# Side-chain replacements in a minibinder against ACR098Cp

The target, ACR098Cp from Eremothecium, possibly a single domain of it: MQSPTVERVVRLKIQQAVIPSIPPIDGLPMRRWSMDICLVGPQGEEVPARIFESCTYFLHPTFEHPKRRFTVPPFRLDEQGWGEFDFKIVAKFIQNGGRATINHELSFSESAVAVDFTIMVPYHIDELRKVLLESGPVPDYSIEDRDDHPVRQKIPQMATAIAAANEEIVGEVVKTIVAYPGVSDALLKRRHRTEEFVIQLGQLPSSVLEILFNILQGQY

The starting binder, 64 residues long: SSNRKWFFPIPQRGRLFYLEVQEIIDPDEDGNLGLPSYFIKLTALDEEDFYAARAEYEEEVARQ

Predicted structure:
Amino acid sequence: MQSPTVERVVRLKIQQAVIPSIPPIDGLPMRRWSMDICLVGPQGEEVPARIFESCTYFLHPTFEHPKRRFTVPPFRLDEQGWGEFDFKIVAKFIQNGGRATINHELSFSESAVAVDFTIMVPYHIDELRKVLLESGPVPDYSIEDRDDHPVRQKIPQMATAIAAANEEIVGEVVKTIVAYPGVSDALLKRRHRTEEFVIQLGQLPSSVLEILFNILQGQY
Amino acid sequence: SSNRKWFFPIPQRGRLFYLEVQEIIDPDEDGNLGLPSYFIKLTALDEEDFYAARAEYEEEVARQ
């Protein structure tokens, strides 16, 4: 089920240092390193990432147990290793609200680094919404934007109908979508010769989805 | 979903658009498929590029 979302900034904090008492392996020094996960509020303040029920790190396959799951902020991972590698973090929202995925490369170029990632968080879920307020503003929630709103159940049917529709109907669909303020503002600011805009149907308000459904009547 | 492109010559905000519909299903950490997400990808073009892209697409479809 697709739902309206709000942006949040996730901060991944990484610290590392050479372990001088451990001999190098193949000429590479052994390092201890750690990772913490938090949110960044609108004033740049760090906020505990209580919107996540868990964060799972997927480490390099050479680790004995490369899948590491943590359930308490800041979801701290402590490890040792000589190599830099790509890894993934899957962060599950509370109340079965979905997940966010973060990809990053562990680098030893700095002793301490903070890296910020933008994620989209559903805000229609009562407890998740309450916790979201700790890290920034949340748009007003209305009954029309609930996961079980009848028109939202039609999104797969609408997507199929758009893909099969004639040029006149597709034109009306596009006019409706580009009139939506988030898209309209982006179009006004961009001057590139070719621009791509990716719009998740679930992120549109139910009122807009109802307009689209009516435009597509007869395509089902 | 469909890989079909829809070109419509009605300008919006001074741009011409073509549209694609995408269905994306992301596996979870255990490899299980979740519910699909549906995306509309709009490509905004200046008039010259729009008609060139439409002509190219129509030739591609005709070869199929």

The site combines a helical surface, including target A159, A163, V170 and V174, with a strand running from E195 to Q200. The binder's third strand pairs with that strand, while binder W6, F8 and I10 lie against the helical surface. Every structure and every effect on binding here is a computed prediction, not a measurement.

## Round 1: E29V and L45M

We begin with E29V and L45M, and predicted affinity is about the same. Binder E29, in a loop, touches target F58 and K67, whereas valine finds no consistent partner. At loop position 45, methionine rests against target T194 just as leucine does. The starting design remains the current lead.

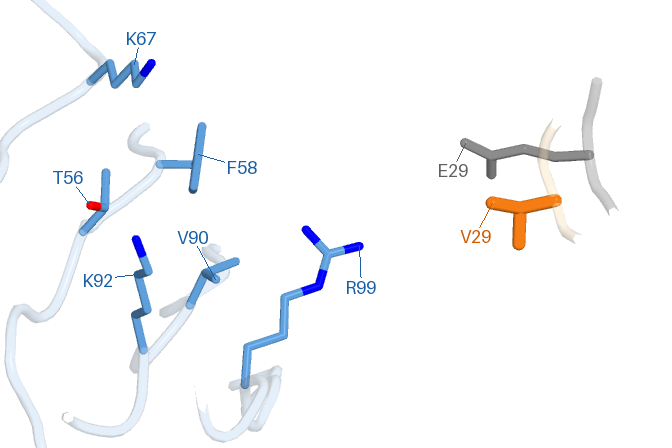
E29V near target F58 and K67, with the old side chain gray, the new one orange and target residues blue. Throughout, dashed lines are the polar contacts of just the one model drawn; only those that persist from model to model count as bonds in the text.

## Round 2: D30N and D49F

With D30N and D49F, the design ranks level with the current lead. Both remove a salt-bridging charge: binder D30, in a loop, pairs with target K67, and helical D49 with target R193. The variant's placement is too uncertain to say what takes over, and neither replacement is kept.

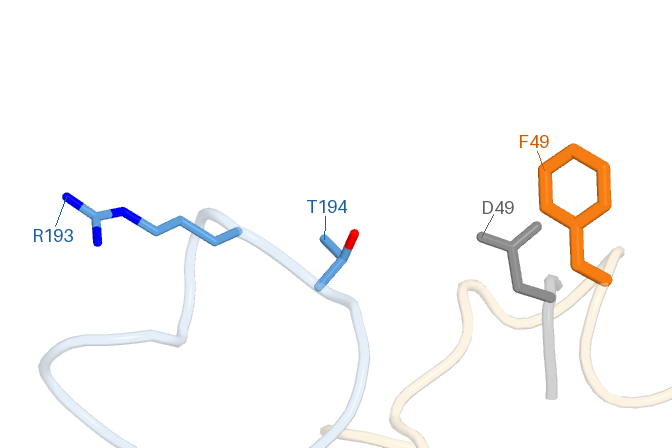
D49F beside target R193 and T194.

## Round 3: L45A

L45A alone is predicted to leave binding essentially unchanged. Alanine trims away most of the side chain that meets target T194, but the modelled complex is too unreliable to interpret. Leucine stays.

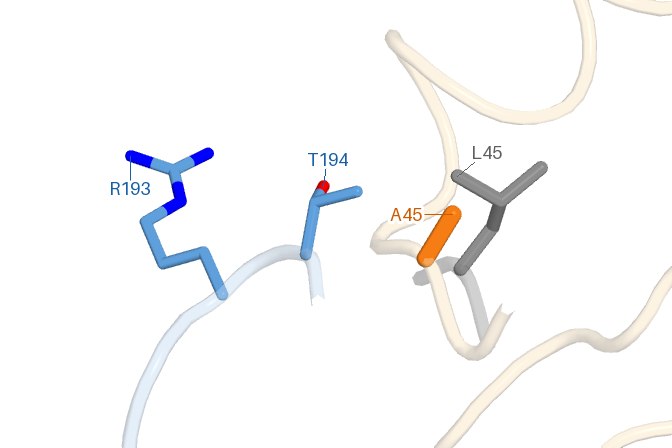
L45A beside target R193 and T194.

## Round 4: F39I and L45N

Next come F39I and L45N, with little change in predicted affinity. On the third strand, binder F39 covers target V198 and Q200, which the smaller isoleucine only grazes. Binder N45 hydrogen-bonds to target T194, and neighboring D46 pairs with the target backbone at R193, but binder Y38 loses its hold on target I155, P156 and L201. Gains and losses may cancel, and the current lead stands.

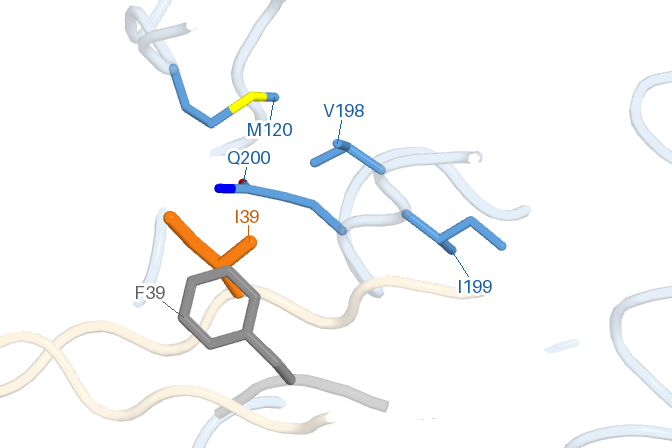
F39I with target V198, I199 and Q200.

## Round 5: I10L and F39W

The combination of I10L and F39W ranks much like the current lead. Binder I10, on the first strand, leans against target K175, and leucine moves its branch point. Tryptophan enlarges the ring that faces target V198 and Q200. With no trustworthy placement, we cannot say how either fits, and both are dropped.

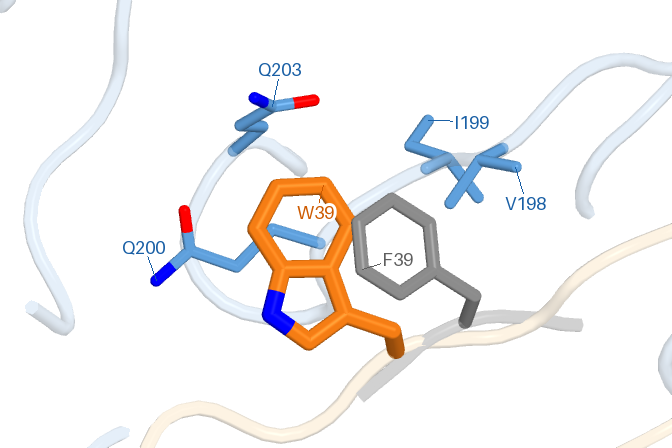
F39W near target V198, I199 and Q200.

## Round 6: R15S and L45R

For R15S with L45R, predicted affinity holds about steady. Binder R15, on the second strand, forms a salt bridge with target E195 and hydrogen bonds to the backbone of target H192 and R193. Serine keeps none of these, and binder R45 only brushes target T194. The binder also settles differently, bringing its I40 against target I162, which may offset the losses. Neither replacement is retained.

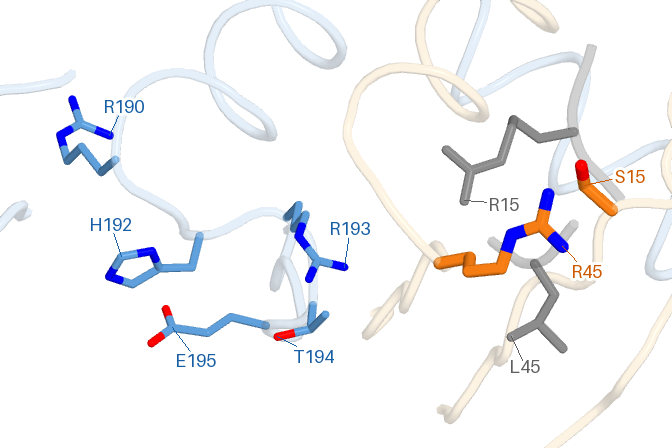
R15S and L45R around target H192, R193, T194 and E195.

## Round 7: P36K

P36K is predicted to boost binding greatly. Binder P36, in the loop before the third strand, has no regular partner, and lysine merely skims target E53 and N96, so these contacts do not explain the gain.

The whole binder repositions, however. Its R4 hydrogen-bonds to the backbone of target A165, its R13 forms a salt bridge with target D185, and its R15 meets target L188, while some hydrophobic contacts with target I162, V170 and V174 disappear. Proline restricts the backbone, so removing it may let the loop accommodate a better fit. This variant becomes the current lead.

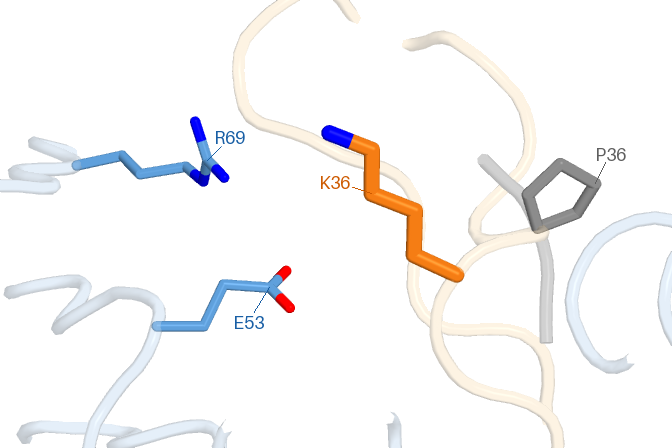
P36K with target E53 and R69, the old binder overlaid on the new pose.

## Round 8: E23Q and A44V

Adding E23Q and A44V, we get a much higher predicted affinity. On the second strand, binder E23 hardly reaches target A163. Glutamine nestles against target I162 and A163 and hydrogen-bonds to the backbone of A159 and A163. Its amide can donate hydrogen bonds to carbonyls, which a charged glutamate cannot.

At the end of the third strand, binder V44 preserves alanine's contact with target R190 and backbone pairing with E195, and extends to target F197. Valine also suits strands well. Elsewhere, binder L35 reaches target P156, and the backbone of binder K36 bonds to target Q200. Either replacement could drive the gain, and both enter the current lead.

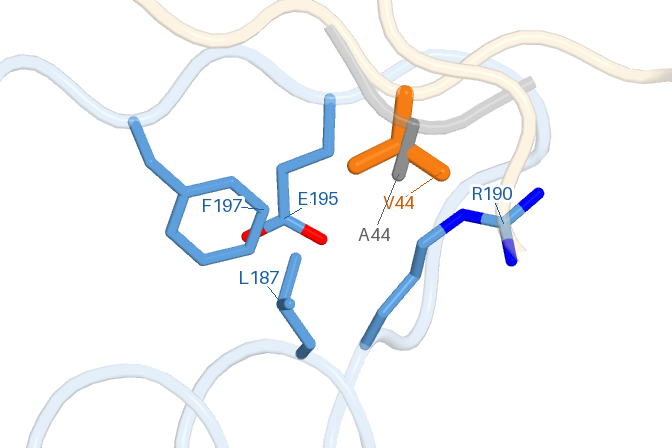
A44V among target L187, R190, E195 and F197.

## Round 9: W6F and L35I

W6F and L35I together have no clear effect on predicted affinity. Phenylalanine preserves binder W6's contacts with target E167 and V170, suggesting that a smaller ring suffices. In the loop, binder L35 touches target D147, R152, Q153 and P156, but isoleucine retains only D147. The salt bridge from binder K41 to target E196 also goes, while binder I40 gains target I177. The current lead stays.

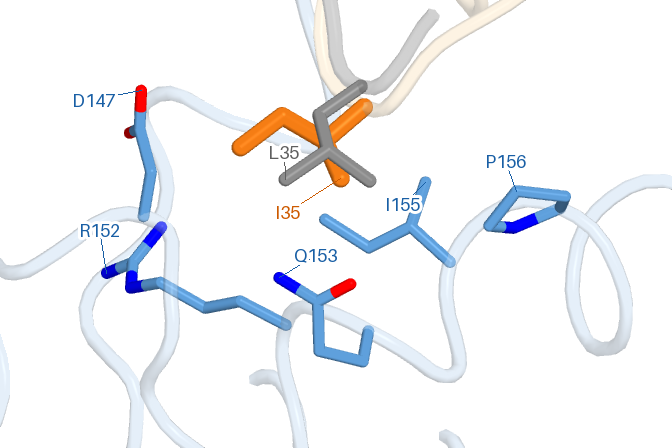
L35I near target D147, R152, Q153 and P156.

## Round 10: Q23M and I40V

The variant carrying Q23M and I40V ranks alongside the current lead. Methionine gives up glutamine's hydrogen bonds but lies against target A159, I162 and A163. Binder V40 maintains backbone pairing with target I199 and touches I177. Position 23 may therefore need a neutral side chain that fits more than it needs hydrogen bonds, though I40V could be masking a loss. Neither is adopted.

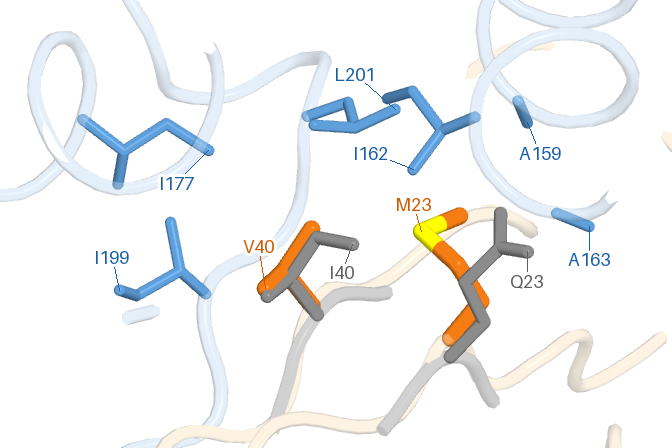
Q23M and I40V with target A159, I162, A163, I177 and I199.

## Round 11: D49M

Predicted affinity scarcely moves with D49M. The binder's salt bridge to target R193 gives way to nonpolar contact with R193 and T194, so that charge pair appears dispensable. Aspartate remains.

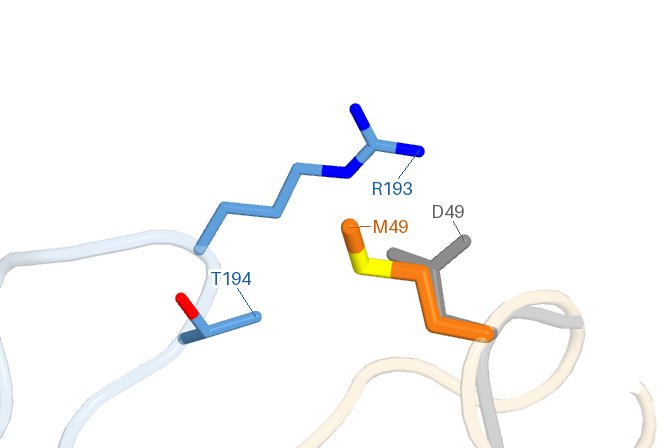
D49M beside target R193 and T194, the old binder overlaid on the new pose.

## Round 12: Y38H

Y38H is predicted neither to boost nor to diminish binding appreciably. Like tyrosine, histidine at the start of the third strand sits against target I155, P156, A159 and L201, with backbone pairing to L201. Binder L35 loses target R152. Either flat ring seems to serve, and tyrosine is kept.

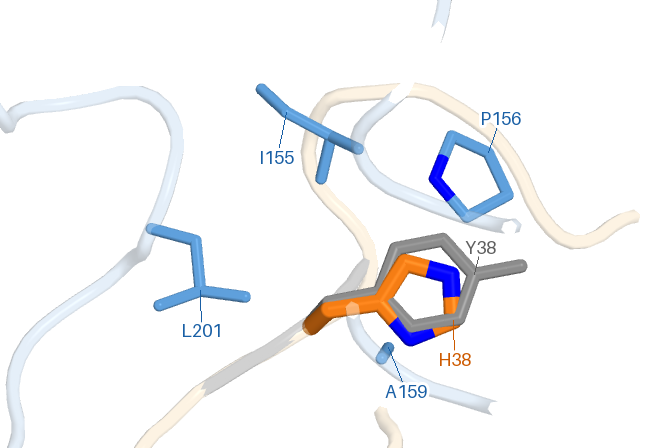
Y38H among target I155, P156, A159 and L201.

## Round 13: F39Y

With F39Y, the ranking is effectively unchanged. The binder's ring still covers target V198, I199 and Q200, and the added hydroxyl allows a hydrogen bond to Q200. That bond may only replace bonds to water. We stay with phenylalanine.

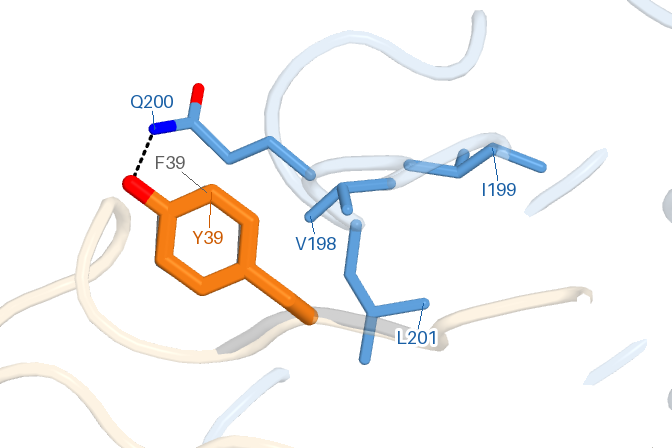
F39Y against target V198, I199 and Q200.

## Round 14: R4Q

R4Q gives a predicted affinity close to the current lead's. Near the binder's N-terminus, arginine hydrogen-bonds to the backbone of target A163 and A165, while the shorter glutamine just grazes A163. Binder Q23 gains packing against target A159. The arginine's bonds seem optional, but the replacement is not kept.

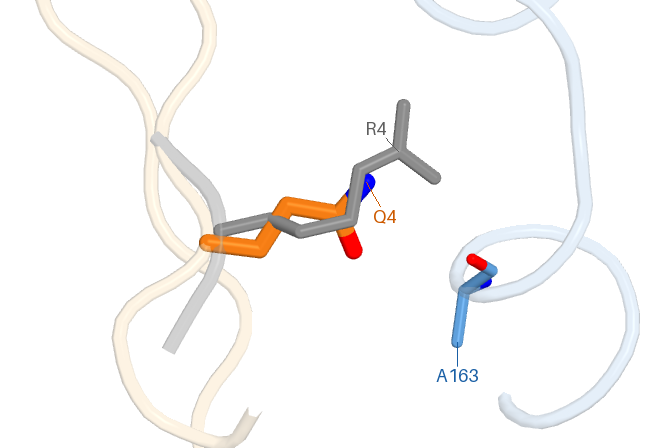
R4Q near target A163, the old binder overlaid on the new pose.

## Round 15: R15N and F17Y

R15N and F17Y, both on the second strand, yield a similar predicted affinity. Asparagine removes a positive charge near target R190 but largely loses contact with target L188. Tyrosine keeps target L187 and trades L188 for R190. Binder L45 and D49 also lose their partners, target T194 and R193. Any relief of repulsion may be offset by these losses, and the current lead stands.

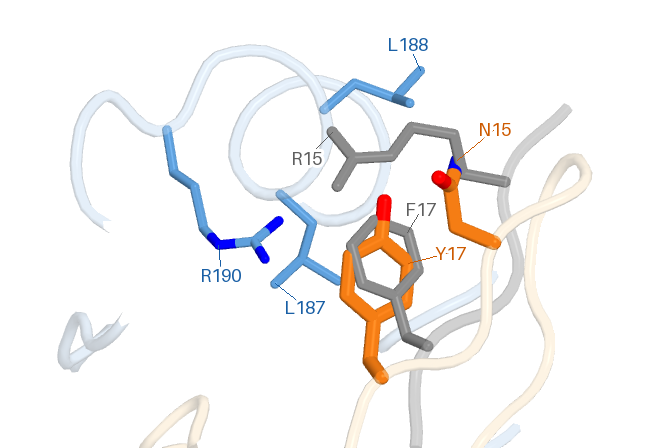
R15N and F17Y near target L187, L188 and R190.

## The final design: E23Q, P36K and A44V

The best design comes from round 8. It ranks far higher than the start, and its interface is confidently predicted.

Its sequence: SSNRKWFFPIPQRGRLFYLEVQQIIDPDEDGNLGLKSYFIKLTVLDEEDFYAARAEYEEEVARQ

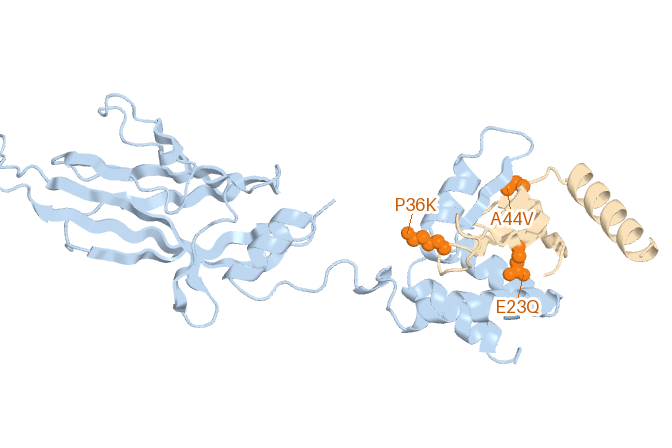
The final complex, with the target pale blue, the binder pale orange and side chains that differ from the start as orange spheres.

## What this target wants

The predictions favor a strand paired with the target's E195 to L201 segment, through the backbone of binder Y38, I40, L42 and V44. Alongside it, hydrophobic binder W6, F8, I10 and V21 cover the target helix around V170, V174 and V178, and binder F17 covers target L187 and L188. Aromatic rings suit binder positions 6, 38 and 39, with some freedom of choice.

The large predicted gains come with lysine at binder position 36, and with glutamine at 23 and valine at 44 together. They suggest a neutral side chain facing target A159 to A163 and a branched hydrophobic one reaching target F197. They argue against proline at 36 and, less certainly, against glutamate at 23 combined with alanine at 44. The predictions give little reason to fine-tune binder positions 4, 45 and 49, where the replacements tried make no clear difference.